Antibody substitutions against a DUF2188 domain-containing protein

The target is a DUF2188 domain-containing protein from Micrococcaceae, its residues written without a prefix: MASAHVVPSGSMWLVKVNSVERSRHFTQDAAWDAARDYLAANGGGELNIHGMNGAIRAKDTIYPGNDPRNTRG

The starting antibody Fv has heavy (H:) and light (L:) chains, each numbered sequentially: VH: QVQLQESGPGLVKPSETLSLTCTVSGGSVSSNFLSWIRQPPGKGLEWIGYIRRSRYTKYNPSLRSRVTISVDTSKNQFSLKLSSVTAADTAVYYCARIRDGRDRVGGDLDIWGQGTMVTVSS VL: DIQMTQSPSSLSASVGDRVTITCQASQDIYDNLNWYQQKPGKAPKLLIYDATSLETGVPSRFSGSGSGTDFTFTISSLQPEDIATYYCQQFLILEWTFGLGTKVDIK

The two are predicted to dock like this:
């Protein structure tokens, strides 16, 4: 199971998966969406959303994309 | 200022689908992080689920198989459907907003509707 | 899934008394905890966010403390208008959970 983190970096928000930067986004929401979509497409995992101070503010379990416990909306 | 108002039938028959709507005013349903919460008479608060950015939902695992939360942007509303209801689903149902900020993290339910009582009567 | 154990389930106290309510989380939630007040017949109202931060317009007799798994909500001097049920809520794990509530009455 992968571990994804949405972290601030200057004026950007990074998606890191297993400590490797996968993408950069202008907003936390965009990074959150990208990280969720990546995990759903790649076997699921734990999503960790950091606030501006770097502390974890939200954690979510993302199941693989065909699992009914995932709701893309 | 954002305001929320629940609406829907107050009485639902067992085995049917409970259907509620929350109308958002003073803001857009698409830009808000919104949740349904319920409270059986004399009991505590139970989180039902939320919808983020009009598309990403999360549901209470105990209700997940019976719950759908959706958005109608043209009416500026979000909705709750709860299927196969029983007397245990009798509750006051609230819609609420999660406080918006730049990081959009947190679970601060800072704006609530007045609540609507739904009775499941056999 | 995080369980929130809130204590006590109810209490009665005199005007002016110090009232203390606790919540315990089944795992570390850092400071990701809120406190709500619900007066009879009304929707809940956010009082304390992020374990210790007082919401704008909330009287200073209300306070929160703690982090990790153990959290305390305090009313320093109980007033008649504080008759309500109080709930904690964790928001670290996005499947949010509330405590069962503490009903506070004046004796």
């Amino acid at each position: 199971m992968a571990s994804a983190h949405v972290v601030p970096s200057g004026s950007m928000w990074l998606v890191k998966v297993n400590s490797v930067e996968r993408s950069r986004h202008f907003t936390q929401d965009a990074a959150w969406d990208a990280a969720r979509d990546y995990l759903a497409a790649n076997g699921g995992g734990e999503l960790n959303i950091h606030g501006m101070n770097g502390a974890i503010r939200a954690k979510d379990t993302i199941y693989p994309g065909n699992d009914p416990r995932n709701t893309r909306g | 200022q954002v305001q929320l108002q629940e609406s829907g039938p107050g009485l639902v028959k067992p085995s049917e689908t409970l259907s509620l709507t929350c109308t958002v005013s003073g803001g857009s349903v698409s830009s808000n992080f919104l949740s349904w919460i319920r409270q059986p008479p004399g009991k505590g608060l139970e989180w039902i689920g939320y919808i983020r950015r009009s598309r990403y939902t999360k549901y209470n695992p105990s209700l997940r198989s019976r719950v759908t939360i959706s958005v109608d942007t043209s009416k500026n509303q979000f909705s709750l459907k709860l299927s196969s209801v029983t007397a245990a689903d009798t509750a006051v149902y609230y819609c609420a907003r999660i406080r918006d900020g730049r990081d959009r993290v947190g679970g601060d339910l800072d704006i609530w509707g007045q609540g609507t009582m739904v009775t499941v009567s056999s | 899934d995080i369980q929130m154990t809130q204590s006590p389930s109810s209490l009665s106290a005199s005007v002016g008394d110090r009232v203390t309510i606790t919540c315990q989380a089944s795992q570390d939630i850092y400071d990701n905890l809120n406190w709500y007040q619900q007066k009879p017949g009304k929707a809940p109202k956010l009082l304390i966010y992020d374990a210790t931060s007082l919401e704008t317009g909330v009287p200073s007799r209300f306070s929160g403390s703690g982090s990790g798994t153990d959290f305390t909500f305090t009313i320093s001097s109980l007033q008649p208008e504080d008759i309500a049920t109080y709930y904690c809520q964790q928001f670290l794990i996005l499947e949010w959970t509330f405590g069962l509530g503490t009903k506070v009455d004046i004796k």

Every structure and binding outcome here is a computational prediction, and none comes from an assay.

1. H:Y56→R + H:D103→N + L:L94→G underperforms the starting antibody in silico. In CDR-H2, arginine forms salt bridges with D33 and D37 but sits near the like-charged R36, where tyrosine rested. H:N103 gains a hydrogen bond to W13. In CDR-L3, glycine gives up leucine's contacts with W32, A58 and D60 and its backbone hydrogen bond to K59, a loss that may outweigh the gains.

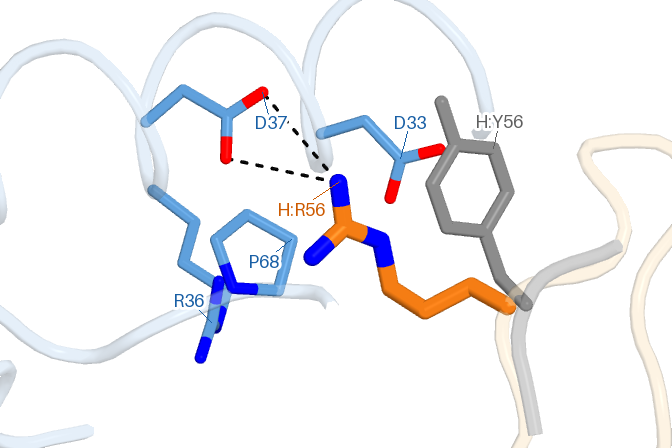
H:Y56→R near D33, R36 and D37, with the old binder overlaid on the new pose, the old side chain gray, the new one orange and target residues blue. These views use one predicted model apiece and draw its polar contacts as dashes; the text goes by what most predictions agree on, which may be fewer bonds.

2. H:Y59→V + H:D103→Y is expected to be a weaker binder than its parent, still the starting antibody. The CDR-H3 tyrosine settles against G51 and M52, and its backbone bonds to Q28. But the shorter valine loses T71, and L:L94 comes away from W32, so either loss could be responsible.

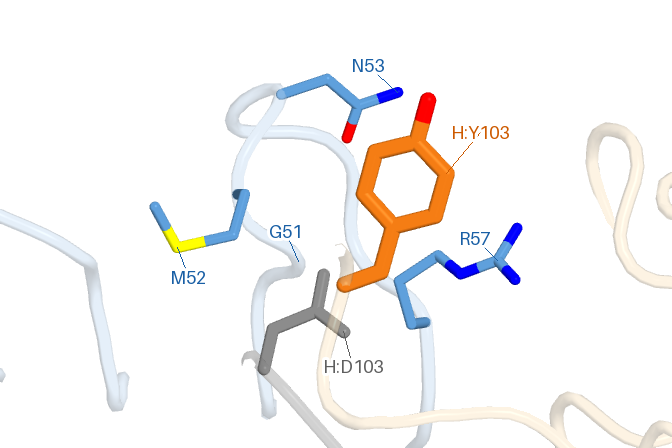
H:D103→Y near G51, M52 and R57, with the old binder overlaid on the new pose.

3. With H:Y59→N + L:D31→L, predicted binding is weaker. Asparagine only grazes T71, where the ring rested. In CDR-L1, leucine cannot replace aspartate's salt bridge to R57, and removing that charge pair is a plausible cost.

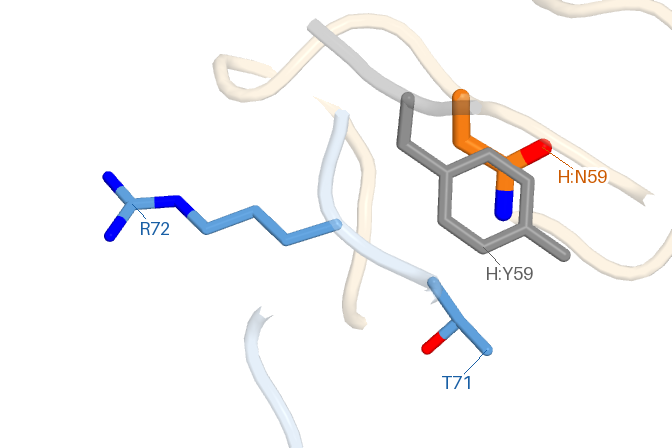
H:Y59→N beside T71 and R72.

4. H:R52→Y + H:R104→K is far inferior by the score, and no reliable complex emerges. In the parent, H:R52 pairs with D29 and D33 and leans on W32, while H:R104 merely brushes Q28. Losing the positive charge that faces this acidic helix is the likelier cause.

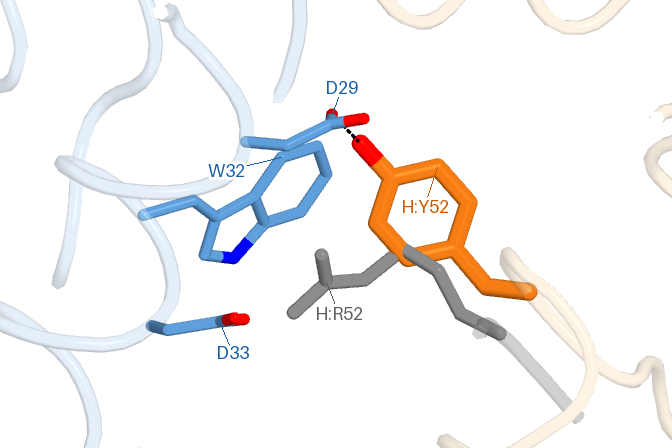
H:R52→Y with D29, W32 and D33.

5. H:R55→H + L:L92→D is predicted to be very harmful, leaving the binding arrangement uncertain. H:R55 hardly meets the target, whereas L:L92 lies against A58 and K59 and bonds to the K59 backbone. Aspartate may be costly to bury along this strand, even beside a lysine.

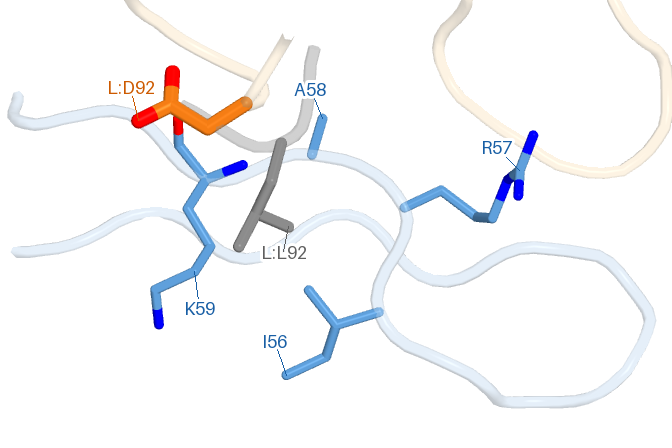
L:L92→D near I56, R57, A58 and K59, with the variant overlaid on the earlier pose.

6. H:Y56→N + L:N32→V outperforms the parent in silico and replaces it. The small amide exchanges the ring's contacts with D33 and R36 for a hydrogen bond to D33. Valine surrenders a hydrogen bond to R57, but H:D103 now forms a salt bridge there. A neutral polar group may suit the mixed charges of the helix, though neither substitution is tested alone.

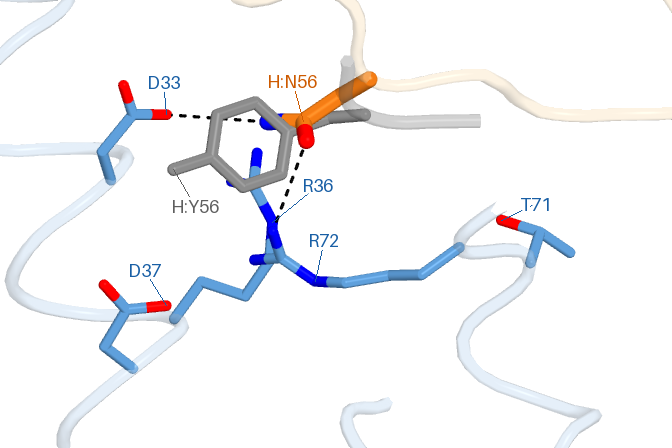
H:Y56→N near D33, R36, D37, T71 and R72.

7. For H:Y59→N + L:Y30→W, predicted binding is much weaker. Tryptophan rests on I56 just as tyrosine does. H:N59 reaches T71, although this parent's H:Y59 has no lasting contact, and H:T57 picks up G73. These contacts do not explain the drop.

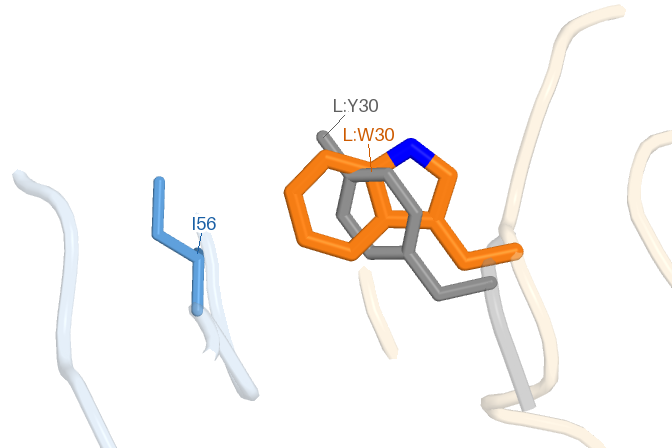
L:Y30→W beside I56.

8. H:Y59→S + L:L92→Y is predicted to be harmless but no help, so the parent stays. Neither residue at H:59 holds the target steadily. L:Y92 keeps leucine's contacts from R57 to K59, backbone bond included, and adds I56. This position apparently has room for a large uncharged side chain.

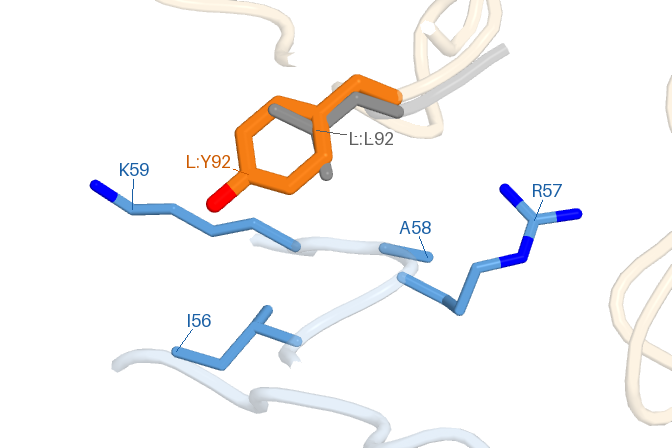
L:L92→Y along I56, R57, A58 and K59.

9. H:R102→I + H:D103→N + H:V105→I is superior by the score and becomes the parent. With arginine no longer near the like-charged R57, H:I102 rests on T27 and makes backbone hydrogen bonds with Q28 and D29. H:N103 trades the R57 salt bridge and its G51 and M52 contacts for a hydrogen bond to W13. H:I105 keeps W32 and I49, leaves R57, and adds Q28 and A58. This closer CDR-H3 fit seems to outweigh the accompanying loss of H:R52's salt bridges.

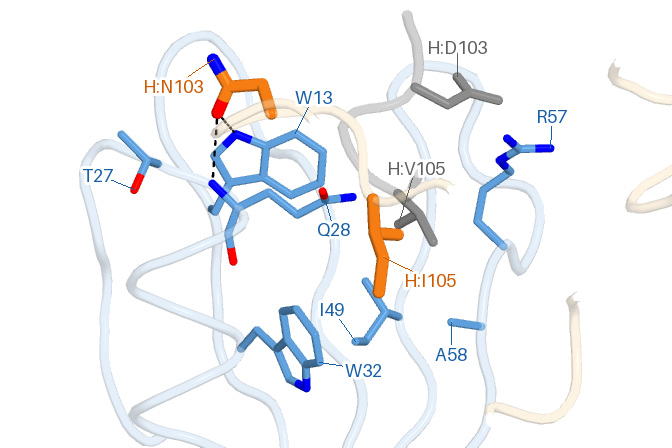
H:V105→I + H:D103→N among W13, T27, Q28, W32, I49, R57 and A58.

10. L:I93→P + L:L94→R is expected to be a far weaker binder, and the model finds no trustworthy placement. The parent's residues lie along A58, K59 and D60, with L:L94 also touching W32. Proline may distort this backbone pairing, and arginine puts a charge where a nonpolar side chain fits.

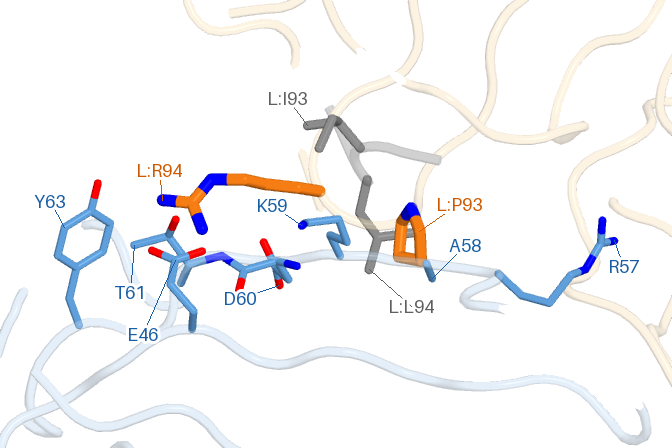
L:I93→P + L:L94→R near the stretch from R57 to T61, with the variant overlaid on the earlier pose.

11. H:R55→Y + L:L94→S underperforms by a wide margin in silico. Position H:55 remains peripheral. Serine preserves the K59 backbone bond and adds a hydrogen bond to D60, yet loses W32 and A58. Together with the glycine and arginine designs, this suggests that leucine's nonpolar bulk matters.

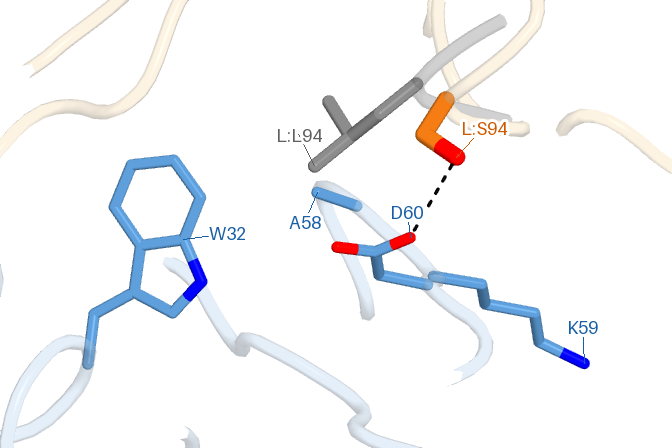
L:L94→S near W32, A58, K59 and D60.

12. H:N56→Y + H:N103→D, restoring two starting residues, is predicted to be harmful. Tyrosine regains contact with D33 and R36, which this parent's asparagine only skims. Aspartate turns from W13 and Q28 toward G51 and M52, and H:I102 loses T27 and its backbone bonds. H:N103 may therefore help seat the loop around it.

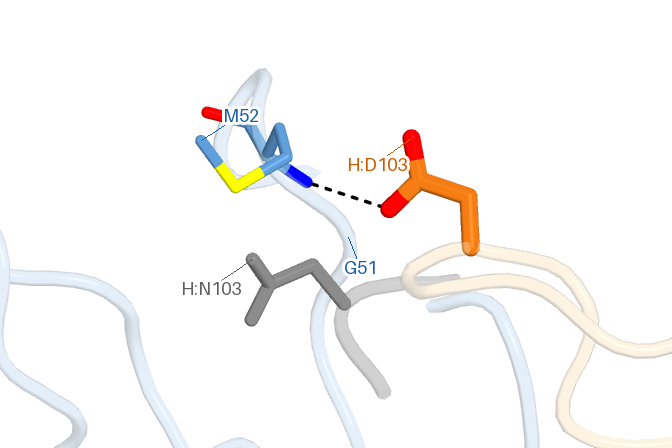
H:N103→D near G51 and M52, with the old binder overlaid on the new pose.

13. H:S54→G + H:I105→L is inferior by the score. Glycine drops a faint contact with D33. Leucine retains W32, I49, A58 and the backbone bond to Q28, but no longer nestles against Q28. Branching or added loop flexibility could matter, though H:R52 recovers its salt bridges and the contacts give no clear answer.

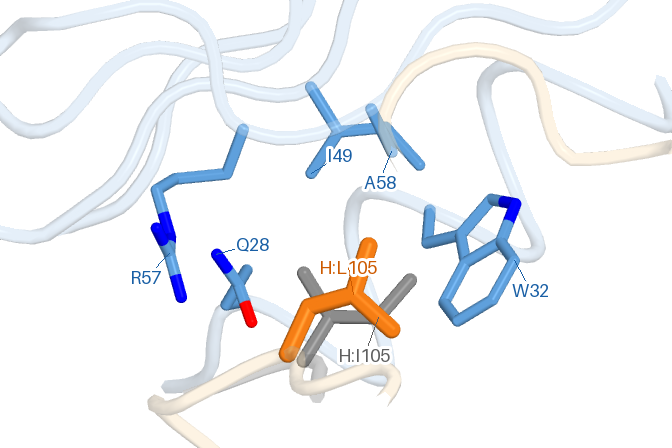
H:I105→L among Q28, W32, I49, R57 and A58.

14. With H:F33→R + H:Y50→D, predicted binding is stronger, and the design becomes the parent. Neither aromatic residue holds the target steadily beforehand. The CDR-H1 arginine now lies against W32, a ring that can favor a nearby positive charge, and H:R52 regains its salt bridges to D29 and D33. H:D50 has no persistent target contact, so any benefit is presumably indirect, perhaps through positioning these arginines.

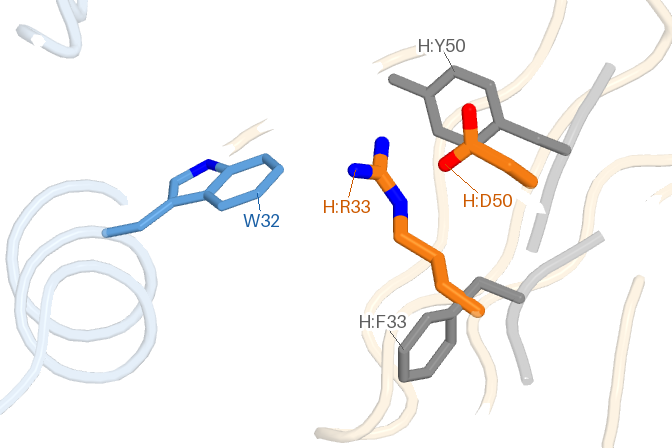
H:F33→R + H:Y50→D beside W32.

15. H:D50→Y + H:S54→A is far inferior by the score. Alanine removes the hydrogen bond that serine makes to D33 in this parent. With tyrosine back, H:R33 shifts from W32 to D29, H:R53 loses its D29 salt bridge, and H:R52 approaches the like-charged R36. This fits an organizing role for H:D50, though the missing hydroxyl may also contribute.

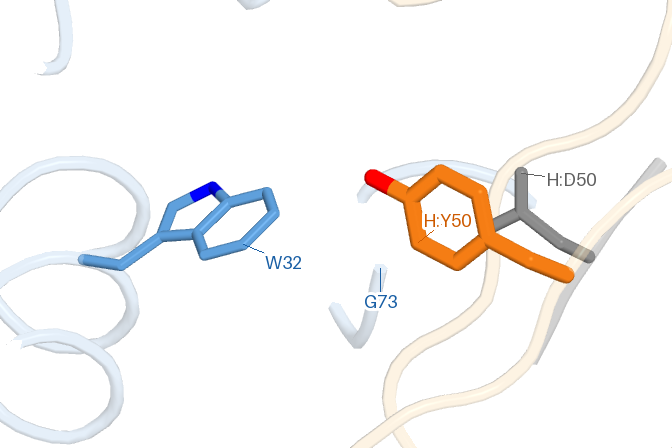
H:D50→Y near W32 and G73.

16. H:R33→N + H:G101→K is expected to be a much weaker binder, and its position on the target is unresolved. Asparagine lacks the reach and charge of the arginine against W32. Lysine adds bulk and charge where glycine just brushes Q28, and might disturb CDR-H3. Either could explain the result.

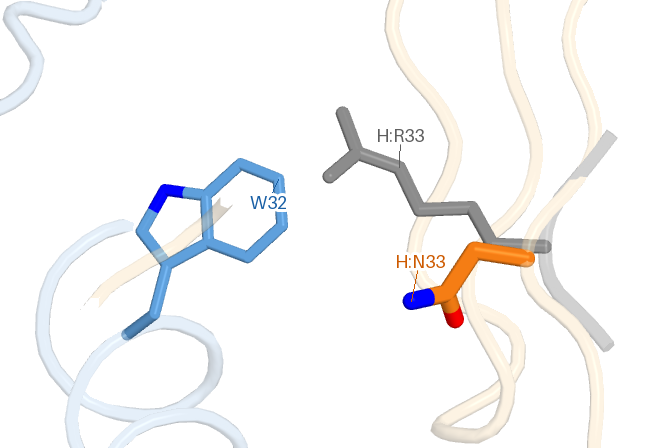
H:R33→N beside W32.

The best design overall is design 14, carrying H:F33→R + H:Y50→D + H:Y56→N + H:R102→I + H:D103→N + H:V105→I + L:N32→V. It has a confidently modelled interface and far outperforms the start in silico.

Its sequence is: VH: QVQLQESGPGLVKPSETLSLTCTVSGGSVSSNRLSWIRQPPGKGLEWIGDIRRSRNTKYNPSLRSRVTISVDTSKNQFSLKLSSVTAADTAVYYCARIRDGINRIGGDLDIWGQGTMVTVSS VL: DIQMTQSPSSLSASVGDRVTITCQASQDIYDVLNWYQQKPGKAPKLLIYDATSLETGVPSRFSGSGSGTDFTFTISSLQPEDIATYYCQQFLILEWTFGLGTKVDIK

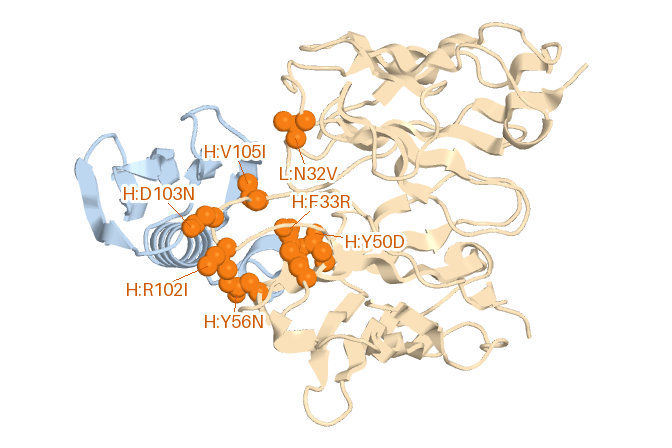
The final complex, with the target pale blue, the binder pale orange and side chains that differ from the start as orange spheres.

What does this target want from a binder? Since the substitutions come in groups, individual preferences are inferences. At the helix bearing D29, W32 and D33, the predictions favor arginines at H:33, H:52 and H:53, small hydrogen-bonding residues at H:54 and H:56, and a supporting aspartate at H:50. In CDR-H3 they favor isoleucine at H:102 against T27, asparagine at H:103 toward W13, and isoleucine at H:105 against W32 and I49, with the loop backbone bonding to Q28 and D29.

Along the strand from R57 to D60, the predictions favor leucine at L:94 and a bulky uncharged residue at L:92, both bonding to the K59 backbone. Complementary charges flank them, with L:D31 and L:D50 meeting R57 and H:K58 meeting D60.

The predictions argue against removing the H:52 charge, putting charge or proline into L:92 through L:94, and shrinking L:L94. They also caution against judging by added contacts alone, since several designs gain hydrogen bonds or salt bridges and are still expected to bind more weakly.